The starting design is a 94-residue minibinder for a bacterial SnoaL-like domain-containing protein.

Target sequence: MSTPNLDIARRFVQAVERGATAEALRPFFDPALSHHEYPNRLFPKGVKRDVQAMLESSEKGQKVLSSQRYEIRGAVASGDEVALEIDWTGTLSVPLGTLKPGDTLHAMIGQFFTFRDGRIVSLRNYDCYDPF

Starting binder: FYLPYFFFDDDDDDDDDDSSSSPEERAQRRLNRGQMAYVELYVDLKDARSAGDPRAAALYRRLMRRALTVMREAAEILGDDDAVERARDRRREL

This is the structural model for those sequences.
């Protein structure tokens, strides 16, 4: 089912893929945004972010990649909720574990959105990184 | 893709009450934190060199050596010989 919130979620993911950070991402977010990155290979205890932390984290994240791709494999939308299944790859500009600059890091991502008035108020990520 | 705001300071980030973590689980978290600090500093060092800022570059190299020491020590607890050697090699390259 195509909905306005699904369209917004797709645009958000495309913006991040194209290198949007900070002020370019801010219009997507409700001021009360709560982001939760659940435990994963990069962050074993996970990470919680508010709007300000999200803007700063996006800037830092873009600096360690030369490019990234978000391939949406599946989408479900109902009411104020959207869930995306994403096949993600990032080409590194830095070393990470056994990976060298120019190598790719891969993850399957589950990304869950709750919208309020067309803005993301809750964002939850399940980031299943390949070993690195 | 998002990197969290990082504090390089080595305060106990797992609080005093996390007694349920094994030494190996704590070492894995320290390895990951050290790795993230190293990655952020790697970018900072590149930027300082491009800007012609030798004082900033020297600071970032020093902090990178500290991050690599944390990573090597954590890898030793985990018994990950390849990670130990990678940390040593990267330290020598600085």
């Amino acid at each position: 089912m195509s909905t306005p919130n699904l369209d917004i979620a797709r645009r958000f993911v495309q913006a991040v893929e194209r290198g949007a950070t900070a002020e370019a991402l801010r219009p997507f977010f409700d001021p009360a945004l709560s982001h939760h990155e659940y435990p994963n290979r990069l962050f074993p205890k996970g990470v919680k972010r508010d709007v300000q932390a999200m803007l700063e984290s996006s800037e830092k994240g873009q600096k360690v990649l030369s490019s990234q791709r978000y391939e949406i494999r599946g989408a479900v939308a109902s009411g104020d909720e959207v869930a995306l299944e994403i096949d993600w790859t990032g080409t590194l500009s830095v070393p990470l574990g056994t990976l060298k600059p120019g190598d790719t890091l891969h993850a399957m991502i589950g990304q869950f959105f709750t919208f309020r008035d067309g803005r993301i108020v809750s964002l939850r990520n399940y980031d299943c990184y390949d070993p690195f | 893709f998002y990197l969290p705001y990082f504090f390089f300071d080595d305060d106990d980030d797992d609080d005093d009450d996390d007694s349920s973590s094994s030494p190996e689980e704590r070492a894995q978290r320290r390895l990951n934190r050290g790795q993230m600090a190293y990655v952020e500093l790697y970018v900072d060092l590149k930027d300082a060199r491009s800007a012609g800022d030798p004082r900033a570059a020297a600071l970032y190299r020093r902090l990178m050596r500290r991050a690599l020491t944390v990573m090597r020590e954590a890898a030793e607890i985990l018994g990950d010989d390849d990670a130990v050697e990678r940390a040593r090699d990267r330290r020598r390259e600085l």

Every structure and binding outcome here comes from computation, not from experiment.

The binder rests on the target mainly through its N-terminal loop and second helix. In the loop, F1 sits in a hydrophobic pocket formed by target L42, G61, V64, L65, W88 and Y129, while L3 pairs its backbone with that of target S57. Helix 2 runs from target L42–P44 toward K63 and the V94–G97 loop, which binder R86 and R90 also approach from helix 4. Each round makes replacements in the best design so far, called the parent.

## Round 1: Y38->R

The Y38->R variant is predicted to bind far less avidly than the parent. On helix 2, tyrosine only grazes target P95, whereas arginine lies against it. The closer contact does not explain the loss; the aromatic ring may help support the binder's own fold.

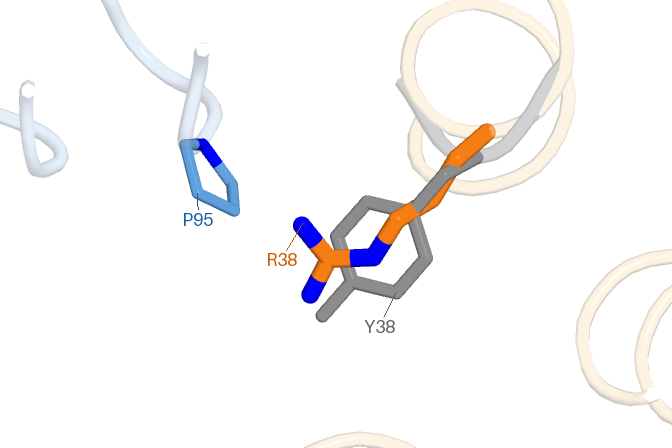
Y38->R beside target P95, with the old side chain gray, the new one orange and target residues blue. Only one of the repeated predictions is pictured each time, with dashes for its possible hydrogen bonds; the text goes by what most predictions agree on, which may be fewer bonds.

## Round 2: R29->E/Q35->V/Y42->I

With R29->E/Q35->V/Y42->I, predicted binding deteriorates sharply relative to the parent. In the parent's helix 2, R29 lies by target P44 and K45, Q35 touches target L96 and hydrogen-bonds to the G97 backbone, and Y42 covers target V94 and P95. Glutamate might relieve repulsion from K45, but valine cannot replace a side-chain hydrogen bond. The variant cannot be placed reliably, so the cause remains open.

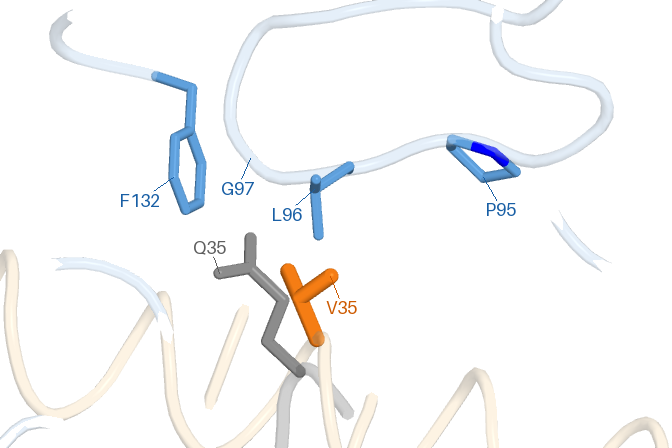
Q35->V with target P95, L96, G97 and F132.

## Round 3: K46->R

K46->R improves modelled binding over the parent and is carried forward. The helix 2 lysine scarcely reaches target S93. Arginine hydrogen-bonds to that serine and to the backbones of target K63 and S93. Its longer reach and branched array of donors probably let it bridge these two stretches of the target.

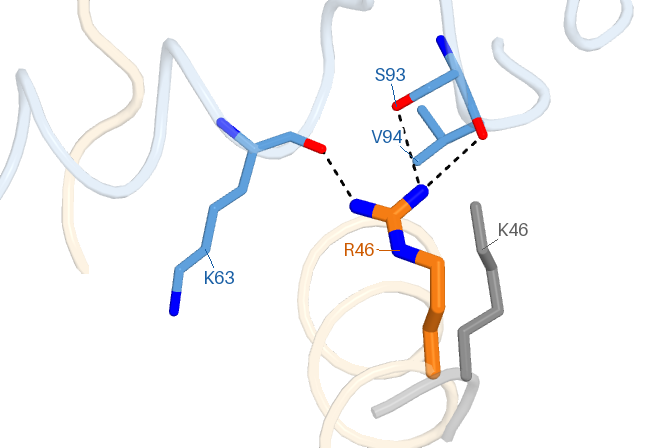
K46->R with target K63, S93 and V94.

## Round 4: V43->E

The V43->E variant is expected to bind much more weakly than the parent. Valine, on helix 2, rests against target K63. Glutamate keeps that contact, touches target V64 and hydrogen-bonds to its backbone. These additions bring no benefit, perhaps because stripping water from a carboxylate beside a nonpolar side chain costs more than they return.

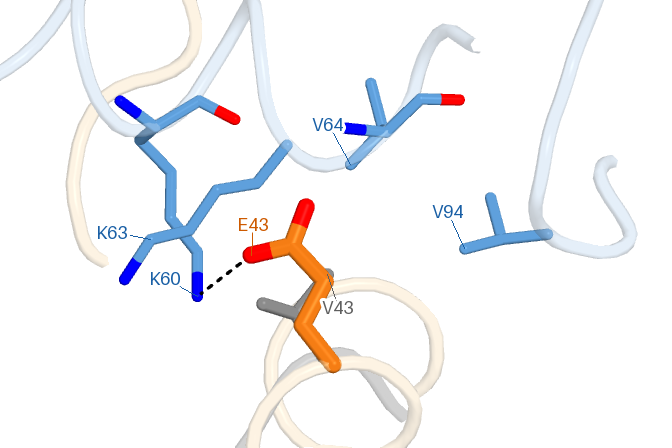
V43->E with target K60, K63, V64 and V94.

## Round 5: F1->W/R46->K/R90->K

For F1->W/R46->K/R90->K, computed binding falls far below the parent's. Tryptophan stays in the F1 pocket, exchanging packing against target Y129 for a hydrogen bond. Binder K46 loses the bridge to target K63 and S93, and binder K90 keeps target P95 but loses the bond to the G97 backbone. Binder L3 and Y5 also release target F43 and K60, respectively. The missing arginine bonds plausibly contribute, though the effects are not separated.

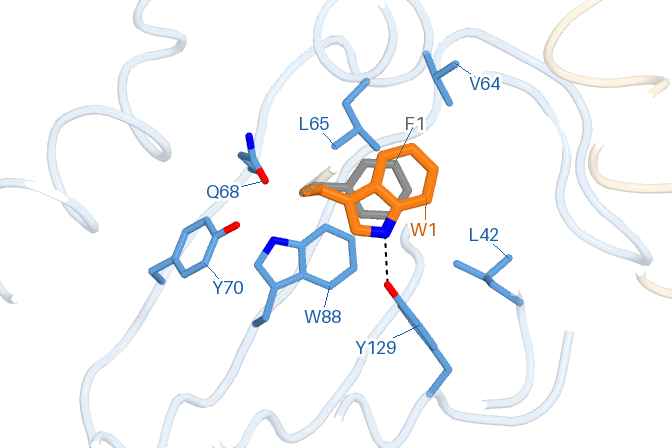
F1->W among target L42, V64, L65, Q68, Y70, W88 and Y129.

## Round 6: F1->D/F6->V/V43->M

F1->D/F6->V/V43->M weakens predicted binding versus the parent. Aspartate gives up the hydrophobic pocket, a poor setting for a small charged group, and valine on helix 1 loses the contact of F6 with target F43. Methionine touches target V64 as well as K63. The binder shifts, with Y2 losing target R49 and S57, and L3 losing target F43. The vacated pocket is a likely contributor, but is not tested alone.

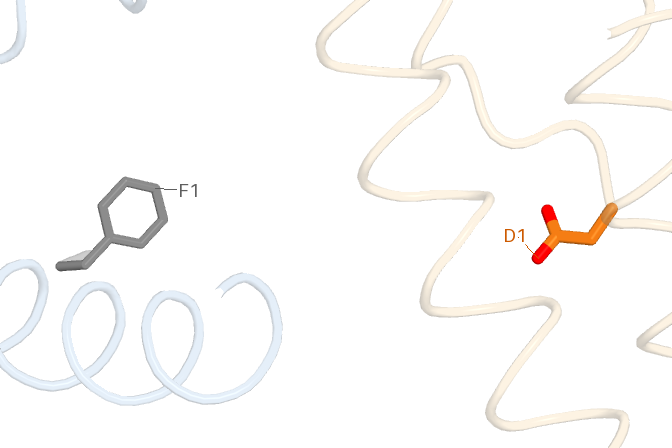
F1->D with the old binder laid onto the new pose and no target residue near enough to draw.

## Round 7: P4->F

The P4->F variant is predicted to bind about as well as the parent, which is retained. The loop proline touches target F43 and V47; phenylalanine lies against target S57 and K60 instead. Meanwhile binder Y5 loses target K60 and binder F6 loses target F43. The larger ring seems to trade one patch of surface for another.

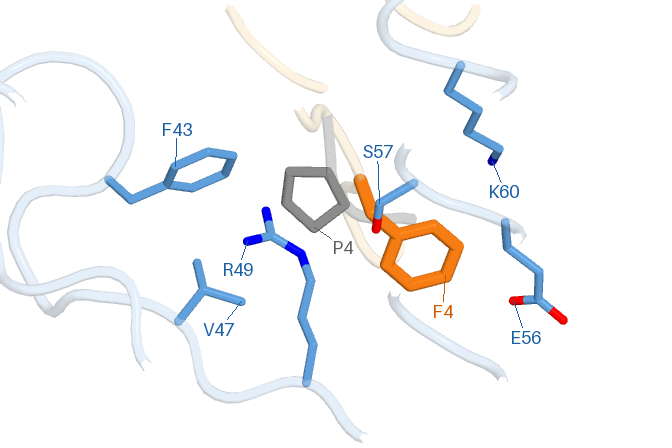
P4->F with target F43, V47, R49, E56, S57 and K60.

## Round 8: F6->H

With F6->H, modelled binding is essentially unchanged, and the parent stays. Histidine does not maintain the phenylalanine's contact with target F43, suggesting that this aromatic pairing from helix 1 contributes little.

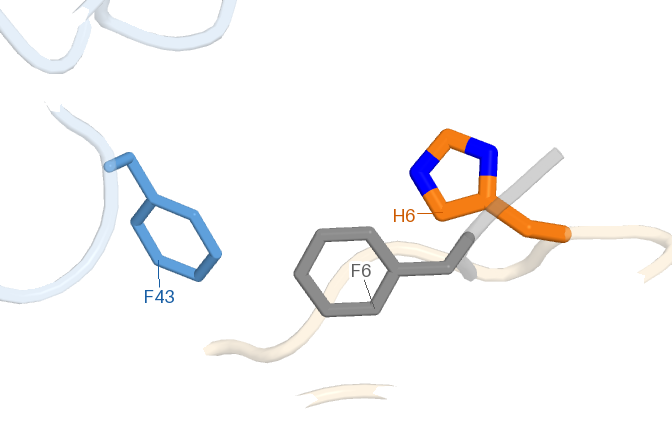
F6->H near target F43.

## Round 9: V39->I/R46->K/R49->E

V39->I/R46->K/R49->E lowers computed binding versus the parent. On helix 2, isoleucine keeps the valine's contact with target V94 but not V64, which binder V43 picks up. Lysine again lacks the arginine's hydrogen bonds, while binder position 49 has no lasting contact in either form. Undoing the gain of round 3 could account for the decline, although the other replacements may share in it.

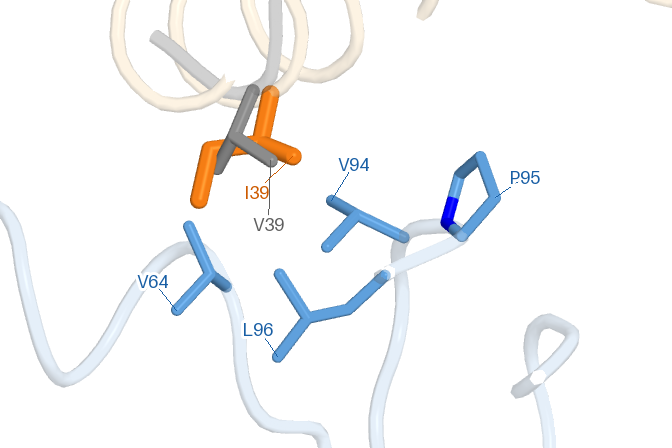
V39->I with target V64, V94, P95 and L96.

## Round 10: Q35->N

The Q35->N variant is expected to bind less avidly than the parent. Glutamine extends from helix 2 to touch target L96 and hydrogen-bond to the G97 backbone; asparagine merely brushes G97. The amide is the same but its tether is a carbon shorter, so reach appears to matter.

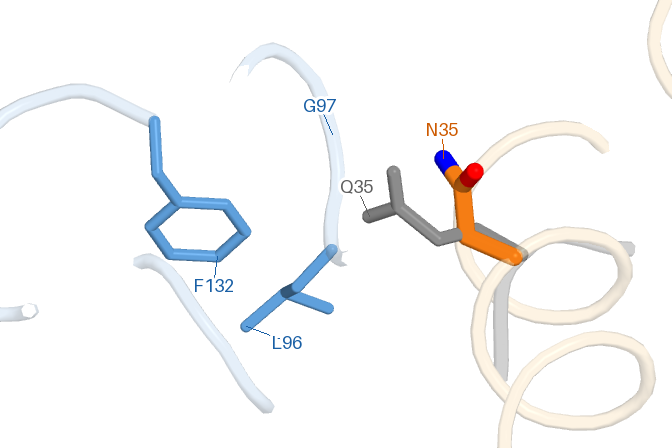
Q35->N with target L96, G97 and F132.

## Round 11: N32->H

With N32->H, predicted binding improves, and the variant becomes the parent. Just before the replacement, this helix 2 asparagine touches only target P44. Histidine keeps that contact, lies against target L42 and hydrogen-bonds to its backbone. A flat ring with polar nitrogens seems to suit a loop offering both nonpolar side chains and exposed backbone.

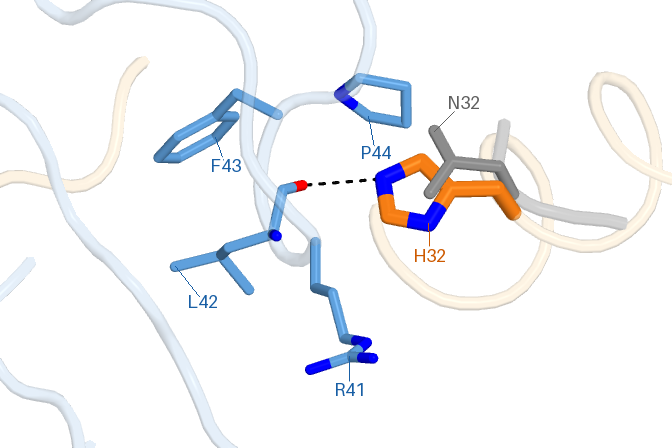
N32->H with target R41, L42, F43 and P44.

## Round 12: R46->D

R46->D reduces modelled binding versus the parent. Aspartate loses the hydrogen bonds to target K63 and S93, presumably because it is short and lacks side-chain donors. Binder L3 also loses target V64, and a new salt bridge from binder D44 to target K60 does not make up the difference.

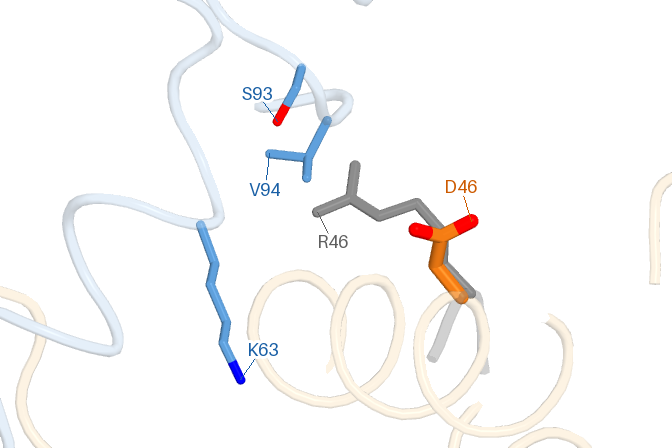
R46->D with target K63, S93 and V94.

## Round 13: L3->W/Y5->P/D47->E

The L3->W/Y5->P/D47->E variant is predicted to bind more avidly than the parent, and all three replacements are kept. Tryptophan preserves the leucine's contacts with target F43, K60 and V64 and the backbone bond to S57, while adding L42. Proline largely gives up the tyrosine's contact with target K60. On helix 2, glutamate retains the salt bridge to target K63 and also lies along that lysine.

Elsewhere, binder Y38 and R90 settle against target P95, while binder Y2 loses its bond to target R49 and binder E40 its packing against target K60. Broader coverage by W3 and E47 may explain the gain, but no replacement can be credited alone.

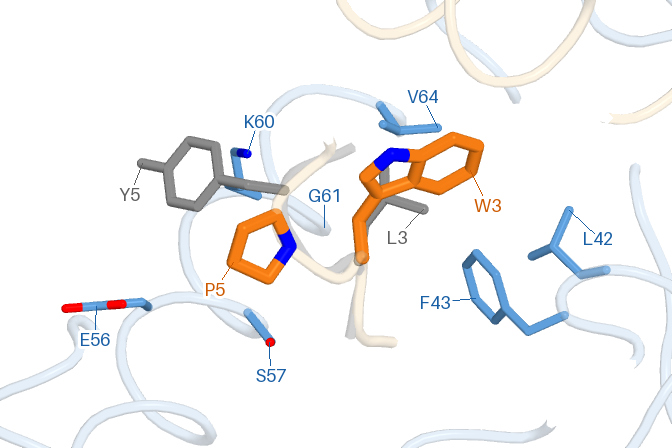
L3->W/Y5->P with target L42, F43, E56, S57, K60, G61 and V64.

## Round 14: W3->L/R46->W/R86->Y

For W3->L/R46->W/R86->Y, computed binding deteriorates greatly relative to the parent. The replacements remove the ring lying on target L42 and F43, the arginine bridging target K63 and S93, and the helix 4 arginine touching target T98. No dependable arrangement of the complex emerges, so the new contacts and each replacement's share are unknown.

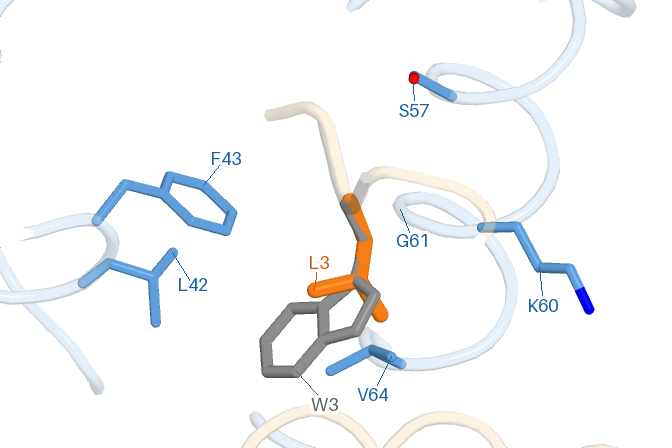
W3->L with target L42, F43, S57, K60, G61 and V64.

## Round 15: P4->Q

P4->Q holds predicted binding steady versus the parent and is not adopted. Glutamine touches target F43 and V47 as proline does, although binder R90 slips from target P95. Together with round 7, this suggests that the loop does not need proline's rigidity here.

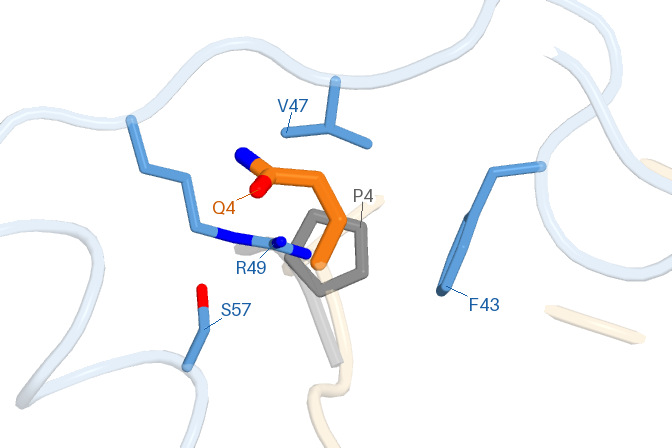
P4->Q with target F43, V47, R49 and S57.

## Round 16: S20->G

The S20->G variant is expected to bind about as well as the parent, which remains in place. Neither residue makes a persistent target contact from this binder loop, consistent with the neutral result.

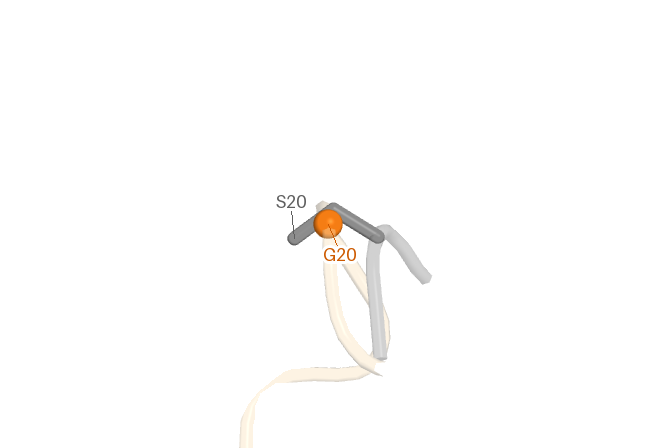
S20->G, with no target residue near enough to draw.

## The resulting design

The best design comes from round 13 and carries L3->W/Y5->P/N32->H/K46->R/D47->E. It is predicted to bind far better than the starting design, and its interface is modelled with confidence.

Final binder: FYWPPFFFDDDDDDDDDDSSSSPEERAQRRLHRGQMAYVELYVDLREARSAGDPRAAALYRRLMRRALTVMREAAEILGDDDAVERARDRRREL

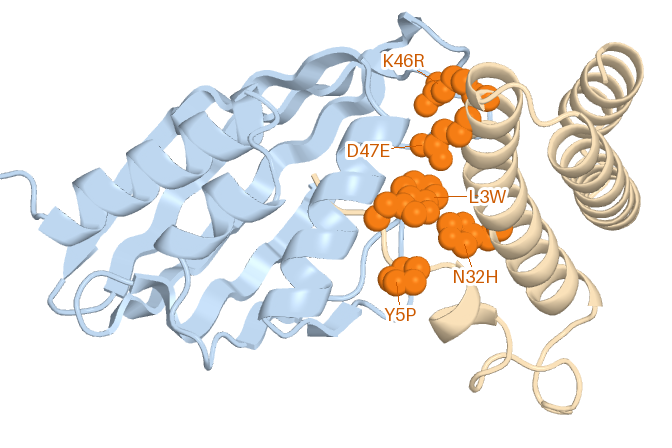
The final complex, with the target pale blue, the binder pale orange and side chains that differ from the start as orange spheres.

The predictions favor a binder with an aromatic N-terminus: F1 in the pocket around target L65, W88 and Y129, Y2 against target M54 and S57, and W3 across target L42, F43 and V64. On helix 2, they favor side chains that can reach and hydrogen-bond to the target's backbone: H32 to L42, Q35 to G97, and R46 to K63 and S93. Between these, binder M36, Y38, V39, Y42 and V43 supply nonpolar or aromatic surface, and E47 pairs with target K63. The support for W3 and E47 comes from a combined replacement.

Binder positions 4, 6 and 20 tolerate the single replacements tried. The predictions disfavor shortening Q35, exchanging R46 for lysine or aspartate, and placing arginine at 38 or glutamate at 43, even where that adds contact. Replacing F1 also looks risky, though it is tested only alongside other changes.